Minibinder variants against a Nitrososphaerota response regulator

The target was the channel signal transduction response regulator from Nitrososphaerota, possibly a single domain of it.

Target sequence: MKLLIVDDNKDITTMLSKFLVMKGFDCTVSNDGKDGMNLIKKGLFDRVILDMSMPDFGGMDIINELEKSNKLKDNKIIIFTASSISEDDVSDLLKKDGVVSLLRKPVQLNELLTAISN

Starting binder: EEEIEREAAAADDEEIEEIIYIILQVLLKYFMNRDNDDPEIRKIAKKLKKPLDKMIDKVEKKRKKQ

Computed backbone of the complex, before any changes:
Amino acid sequence: MKLLIVDDNKDITTMLSKFLVMKGFDCTVSNDGKDGMNLIKKGLFDRVILDMSMPDFGGMDIINELEKSNKLKDNKIIIFTASSISEDDVSDLLKKDGVVSLLRKPVQLNELLTAISN
Amino acid sequence: EEEIEREAAAADDEEIEEIIYIILQVLLKYFMNRDNDDPEIRKIAKKLKKPLDKMIDKVEKKRKKQ
């Protein structure tokens, strides 16, 4: 299973990708929002782990651009978001075709592994 | 740091993966809370990163040899 992790925090992406590779996944990392969006558009990944809070080009920017290009539905995106997100915003994101799960920070590993497997 | 590495060397593979899971969960809580001002948590997180990497590398090396 091929995973993409898009998060500007190199500590998070390094630790998480190493753990997921240990669990048997094939991981690619992007620490830049625009680079991550371009990788997602290639459609080479079975799941995309997407951090919403990135500088300059964040997760919502990526989702909006993927919708405009009709590429969002071709993906299975797992969103990492702030715990303060409203239930209305959660519902709006999960309605989008291509967003399959949303996890509140700090993310629980069991929930992440479950989301990847679904 | 040295104590964690020593304990990991004594554990079997399944126990090592459980320790990795626990440590990673702690580190994710720290790094995902961008305004974490608790100095005790910050100290622990910084000290755990390198031993965590070593334990993951050990598990990967064992699995590749099998």

All structures and outcomes below are computed predictions, and none was checked by experiment.

1. The first variant combined D12→M and M32→Q. Binder D12 had no steady contact, while M32 lay against target I12, F80, K105, P106 and V107. The variant ranked better and became the reference. Q32 gave up target I12 and F80 but hydrogen-bonded to the V107 backbone, and M12 stayed off the interface. An amide plausibly suited this loop's exposed backbone, though the two replacements were not separated.

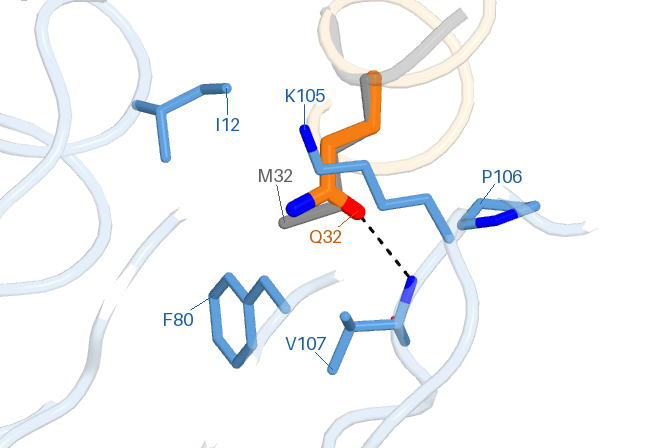
M32→Q near target I12, F80 and K105 to V107, with the old side chain gray, the new one orange and target residues blue. These views use one predicted model apiece and draw its polar contacts as dashes; the discussion ignores those that don't recur across predictions.

2. Next came Y21→T and K49→F. Binder Y21 touched target F19 and L109 and hydrogen-bonded to the N110 backbone, and K49 formed a salt bridge with target D11. The pair was predicted to be harmless but no improvement, so the reference stayed. T21 kept both nonpolar contacts, and F49 settled against target T14, M15 and K18. The new packing may have offset the two lost polar interactions.

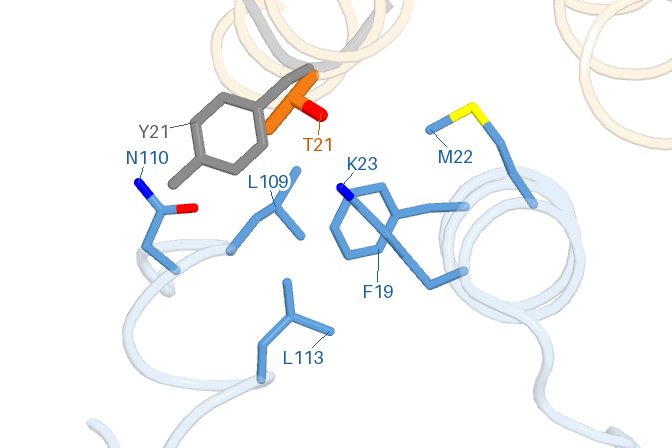
Y21→T beside target F19, L109 and N110.

3. Y21→F, Q25→M, Q32→Y and I56→F were made together. Binder Y21, Q25 and Q32 all hydrogen-bonded to backbone in the target's V107 to N110 stretch, and I56 touched target K18 and M22. The variant scored far below the reference and was discarded. No reliable binding mode emerged. Losing the tyrosine hydroxyl and both amides while adding bulk was a plausible cause, but no single replacement could be blamed.

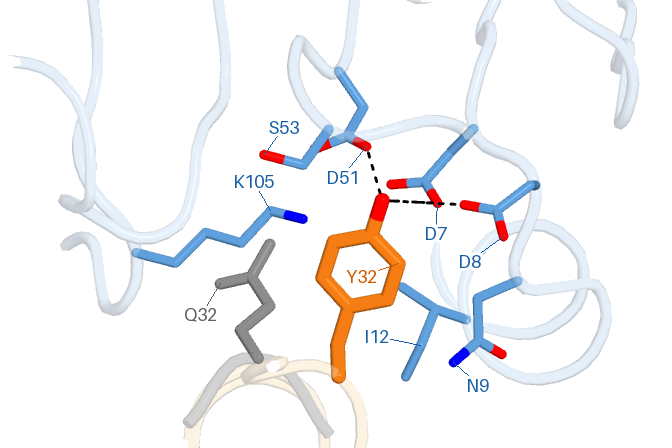
Q32→Y with target D7, D8, N9, I12, D51, S53 and K105.

4. This variant carried L24→M and N33→R. Binder L24 rested on target M15, F19 and L109, whereas N33 made no lasting contact. It ranked level with the reference and was not kept. M24 added target L16, and R33 found no partner. This nonpolar patch seemed to accept either leucine or methionine.

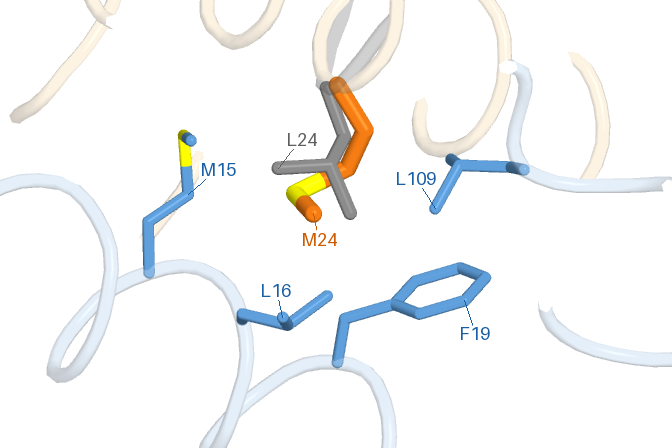
L24→M among target M15, L16, F19 and L109.

5. L24→P was paired with Q32→K, changing the binder residue on the target's M15/F19/L109 patch and the one bonded to its V107 backbone. The result was expected to be a much weaker binder and was dropped. Its placement on the target was uncertain. Proline probably disrupted the first helix, and lysine may have been repelled by target K105.

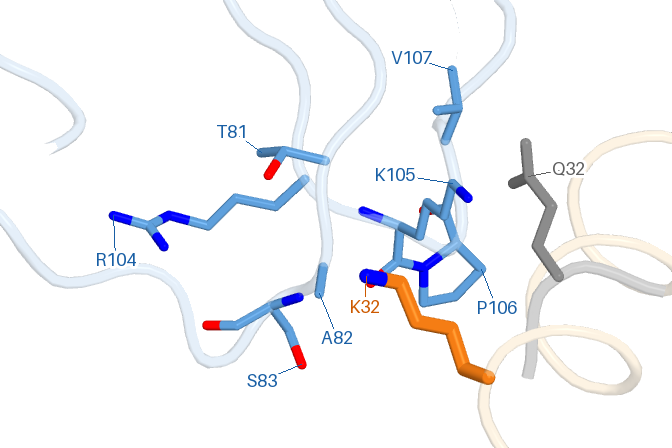
Q32→K, laid onto the earlier design's pose, near target K105, P106 and V107.

6. The replacements were E17→R, Q25→L, F31→L and R63→A. Binder E17 had been seen against target M22, and R63 bonded to that residue's backbone. Q25 bonded to the backbone of target V107 and L109, and F31 covered target D11, I12 and M15. The variant underperformed badly in silico and was set aside, with no trustworthy complex to inspect. Leucine and alanine side chains could not have supplied the hydrogen bonds of Q25 and R63, which may have mattered.

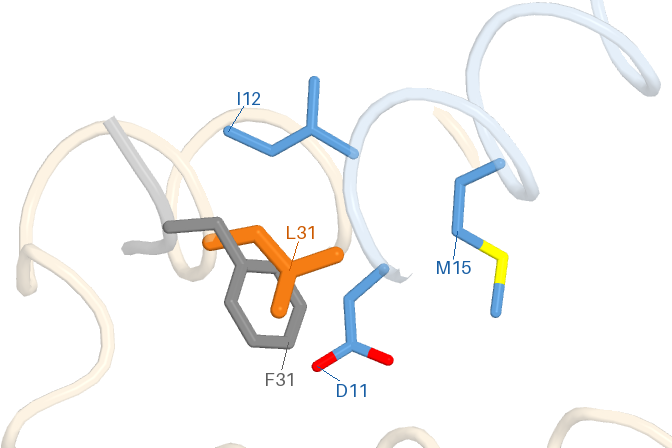
F31→L beside target D11, I12 and M15.

7. L27→G, F31→I, V59→P and R63→E followed. Binder L27 and F31 contacted target M15, with F31 also reaching D11 and I12, while V59 and R63 engaged target M22. The set was predicted to be very harmful and was rejected. The complex could not be modelled with confidence. Glycine in one helix and proline in the other may have destabilized the binder itself.

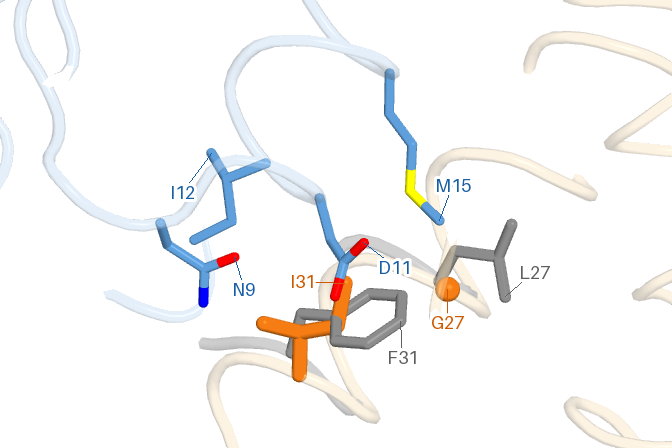
F31→I and L27→G near target N9, D11, I12 and M15.

8. This variant joined L24→M, K29→T, A45→V and I56→M. Binder L24 touched target M15, F19 and L109, K29 touched target P106, and I56 touched target K18 and M22. A45 had no steady partner. The combination outperformed the reference in silico and replaced it. M24 exchanged target L109 for L16, T29 kept P106, M56 added F19, and V45 remained out of contact. Binder R34 also gained a salt bridge with target D8. Since L24→M had looked neutral in variant 4, the longer reach of M56 was a reasonable, unproven explanation.

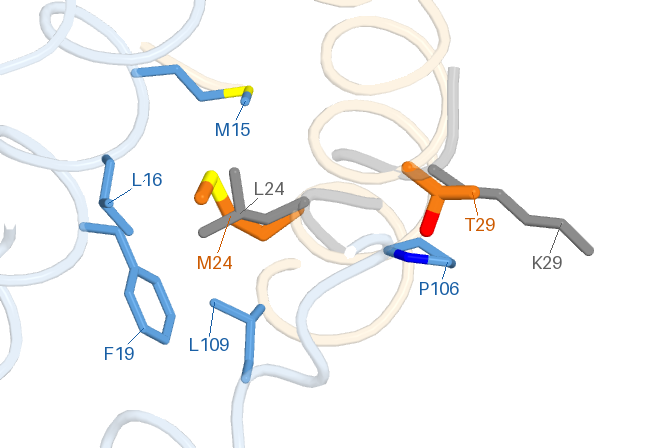
L24→M and K29→T with target M15, L16, F19, P106 and L109.

9. R34→K was combined with L48→T. Binder R34, in a loop, formed salt bridges with target D8 and D51 and bonded to the S53 backbone, despite the like charge of target K105 nearby. L48 had no regular contact. The variant ranked worse and was not adopted. K34 only grazed target S53, and T48 made no contact. Arginine's broad guanidinium group probably spanned the acidic site better than lysine could, although T48 might also have weakened the fold.

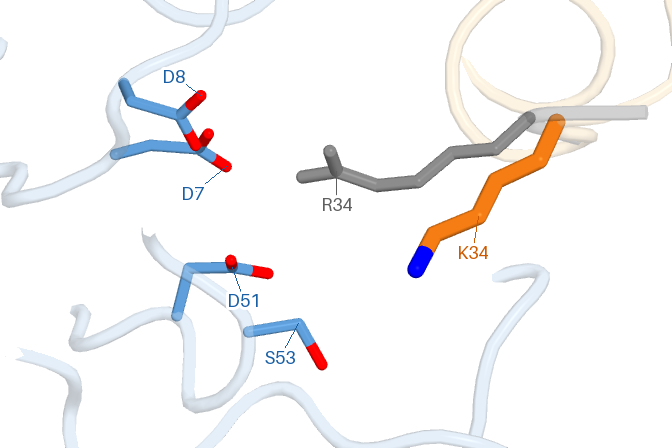
R34→K near target D7, D8, D51 and S53.

10. F31→L and K49→F were tried together. Binder F31 lay over target D11, I12 and M15, and K49 paired with target D11. The variant was expected to be a stronger binder and became the reference. L31 preserved all three contacts, so it was unlikely to have caused the drop in variant 6 alone. F49 again met target T14, M15 and K18, and this time binder K46 took over the D11 salt bridge. Gaining nonpolar contact while retaining a charge pair may have outweighed the loss of binder Q25's bond to target V107.

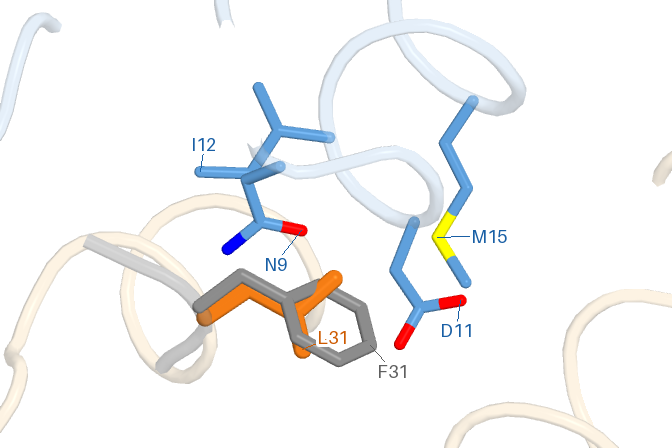
F31→L with target N9, D11, I12 and M15.

11. The next pair was M24→R and Q32→Y. Binder M24 sat on target M15 and F19, and Q32 touched target P106 and bonded to the V107 backbone. The variant ranked far worse and was abandoned. It gave no dependable docked structure. A charge on the nonpolar patch, a bulky ring against the loop, or both could have been responsible.

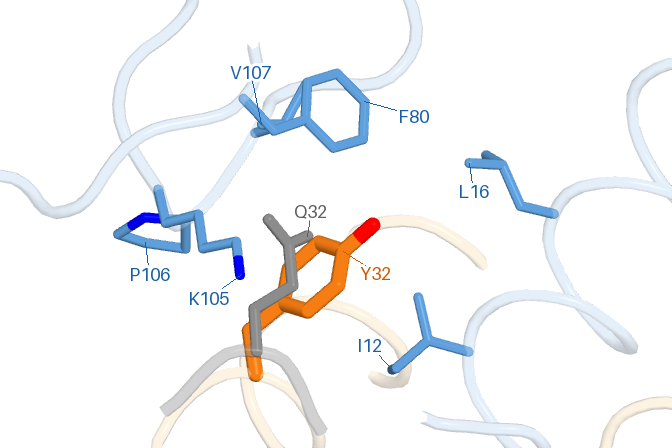
Q32→Y among target I12, L16, F80, K105, P106 and V107.

12. Y21→T returned, now with K47→E. Binder Y21 still touched target F19 and L109 and bonded to the N110 backbone, while K47 lacked a steady contact. The pair was predicted to be helpful and was carried forward as the reference. T21 held target F19 and L109, E47 stayed clear, and binder Q25 regained its bond to target V107. The smaller threonine may have let the helix settle against the loop. Because Y21→T had been part of a neutral pair in variant 2, the gain could have depended on E47 or the intervening changes.

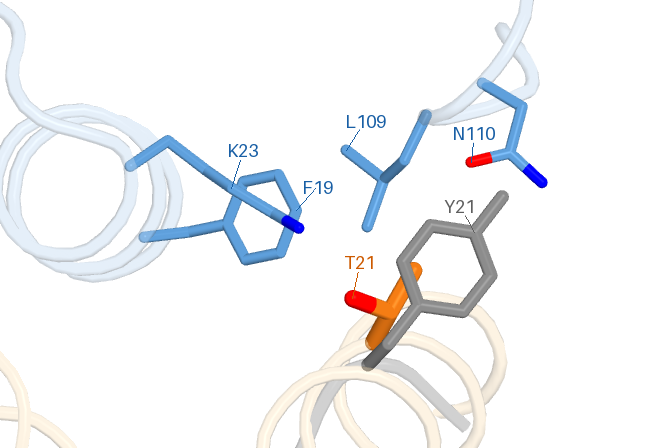
Y21→T with target F19, K23, L109 and N110.

13. D35→P and K61→E altered a binder loop residue and one in the second helix, neither in steady contact with the target. The variant scored below the reference, which was retained. Neither new residue reached the target, though binder Q32 lost its packing with target V107 and binder E17 picked up target M22. The contacts offered little explanation, but proline may have reshaped the loop just after Q32.

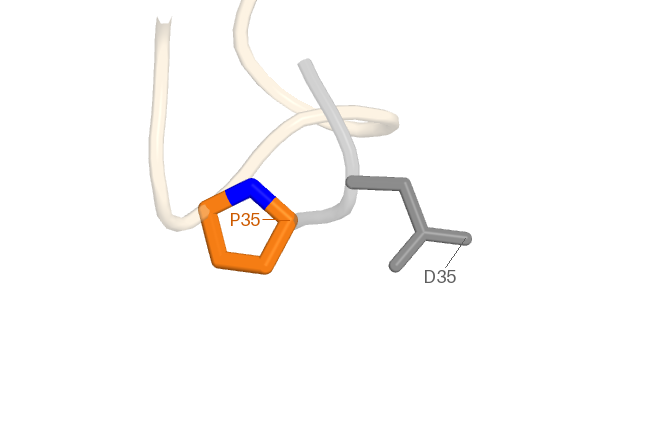
D35→P, with the old binder laid onto the new pose and no target residue close enough to draw.

14. V26→G, I44→A, K58→V and K65→A all involved binder positions without stable target contacts. The variant ranked about the same, leaving the reference unchanged. The new residues also stayed off the interface, and binder K46 added packing with target D11. These positions appeared tolerant as a group.

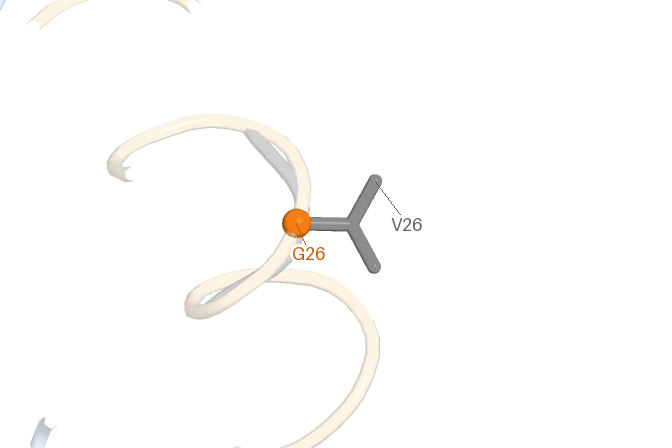
V26→G, with no target residue near enough to be shown.

15. L52→I accompanied M56→L. Binder L52 had no persistent contact, whereas M56 spanned target K18, F19 and M22. The variant underperformed by a wide margin in silico and was not kept. I52 made no contact, L56 lost target F19, and binder T21 lost target L109. Branched leucine apparently lacked methionine's reach.

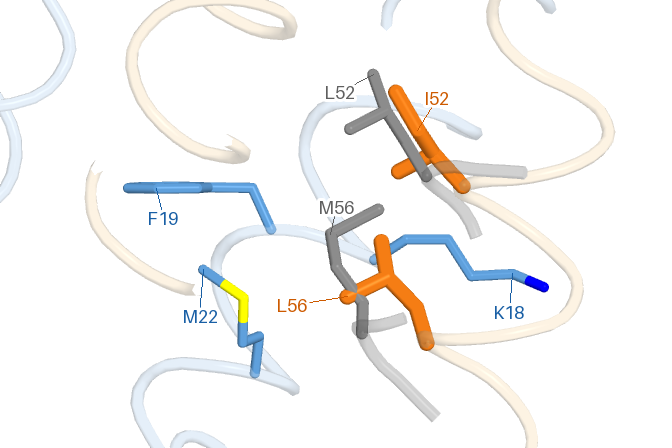
M56→L and L52→I beside target K18, F19 and M22.

16. M56→L was then paired with D37→L, again changing the binder residue across target K18, F19 and M22, along with a loop residue that had no steady contact. This variant scored far below the reference and was discarded. L37 stayed off the target, L56 again missed target F19, and binder T21 again lost target L109. The repeated pattern implicated M56→L, though it was never tried alone. Earlier references had managed with I56 and no F19 contact there, so the need for methionine may have depended on the surrounding residues.

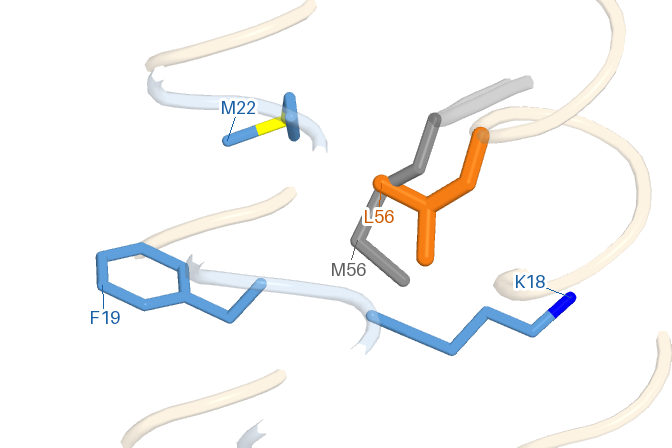
M56→L against target K18, F19 and M22.

The best design was variant 12, which ranked far better than the start and had a confidently predicted interface. It carried D12→M, Y21→T, L24→M, K29→T, F31→L, M32→Q, A45→V, K47→E, K49→F and I56→M.

Final binder: EEEIEREAAAAMDEEIEEIITIIMQVLLTYLQNRDNDDPEIRKIVKELFKPLDKMMDKVEKKRKKQ

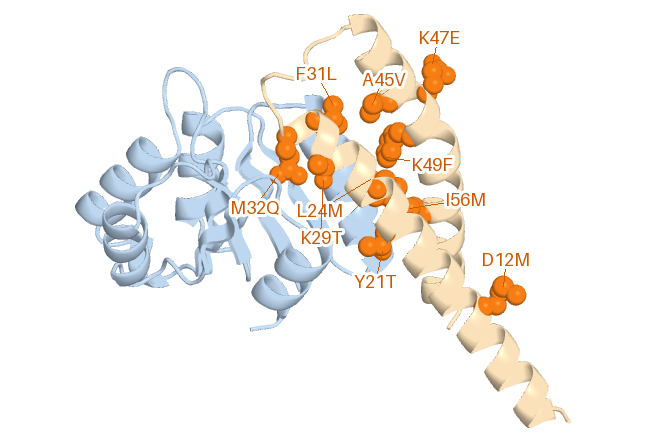
The final complex, with the target pale blue, the binder pale orange and side chains that differ from the start as orange spheres.

Overall, the predictions favored nonpolar coverage of the target helix bearing I12, M15, L16, F19 and M22, supplied by binder I20, M24, L28, L31, F49, M56 and V59. Leucine or methionine suited binder position 24, flexible methionine was preferred at 56, and a small threonine sufficed at 21, against target F19 and L109. They also favored glutamines at binder 25 and 32, hydrogen-bonding to the backbone of target V107 and, for Q25, L109.

At the edges, the favored design matched charges: binder K46 with target D11, binder D53 and D57 with target K18, and binder E17 with target K23. Binder R63 bonded to the target M22 backbone. Arginine appeared preferable to lysine at binder 34, although its salt bridges were not among the final design's contacts.

The predictions argued against proline in the binder's helices, charge at 24, tyrosine or lysine at 32, removal of the amide at 25, and leucine at 56. Each of these warnings came from variants with several replacements, so each remained an inference.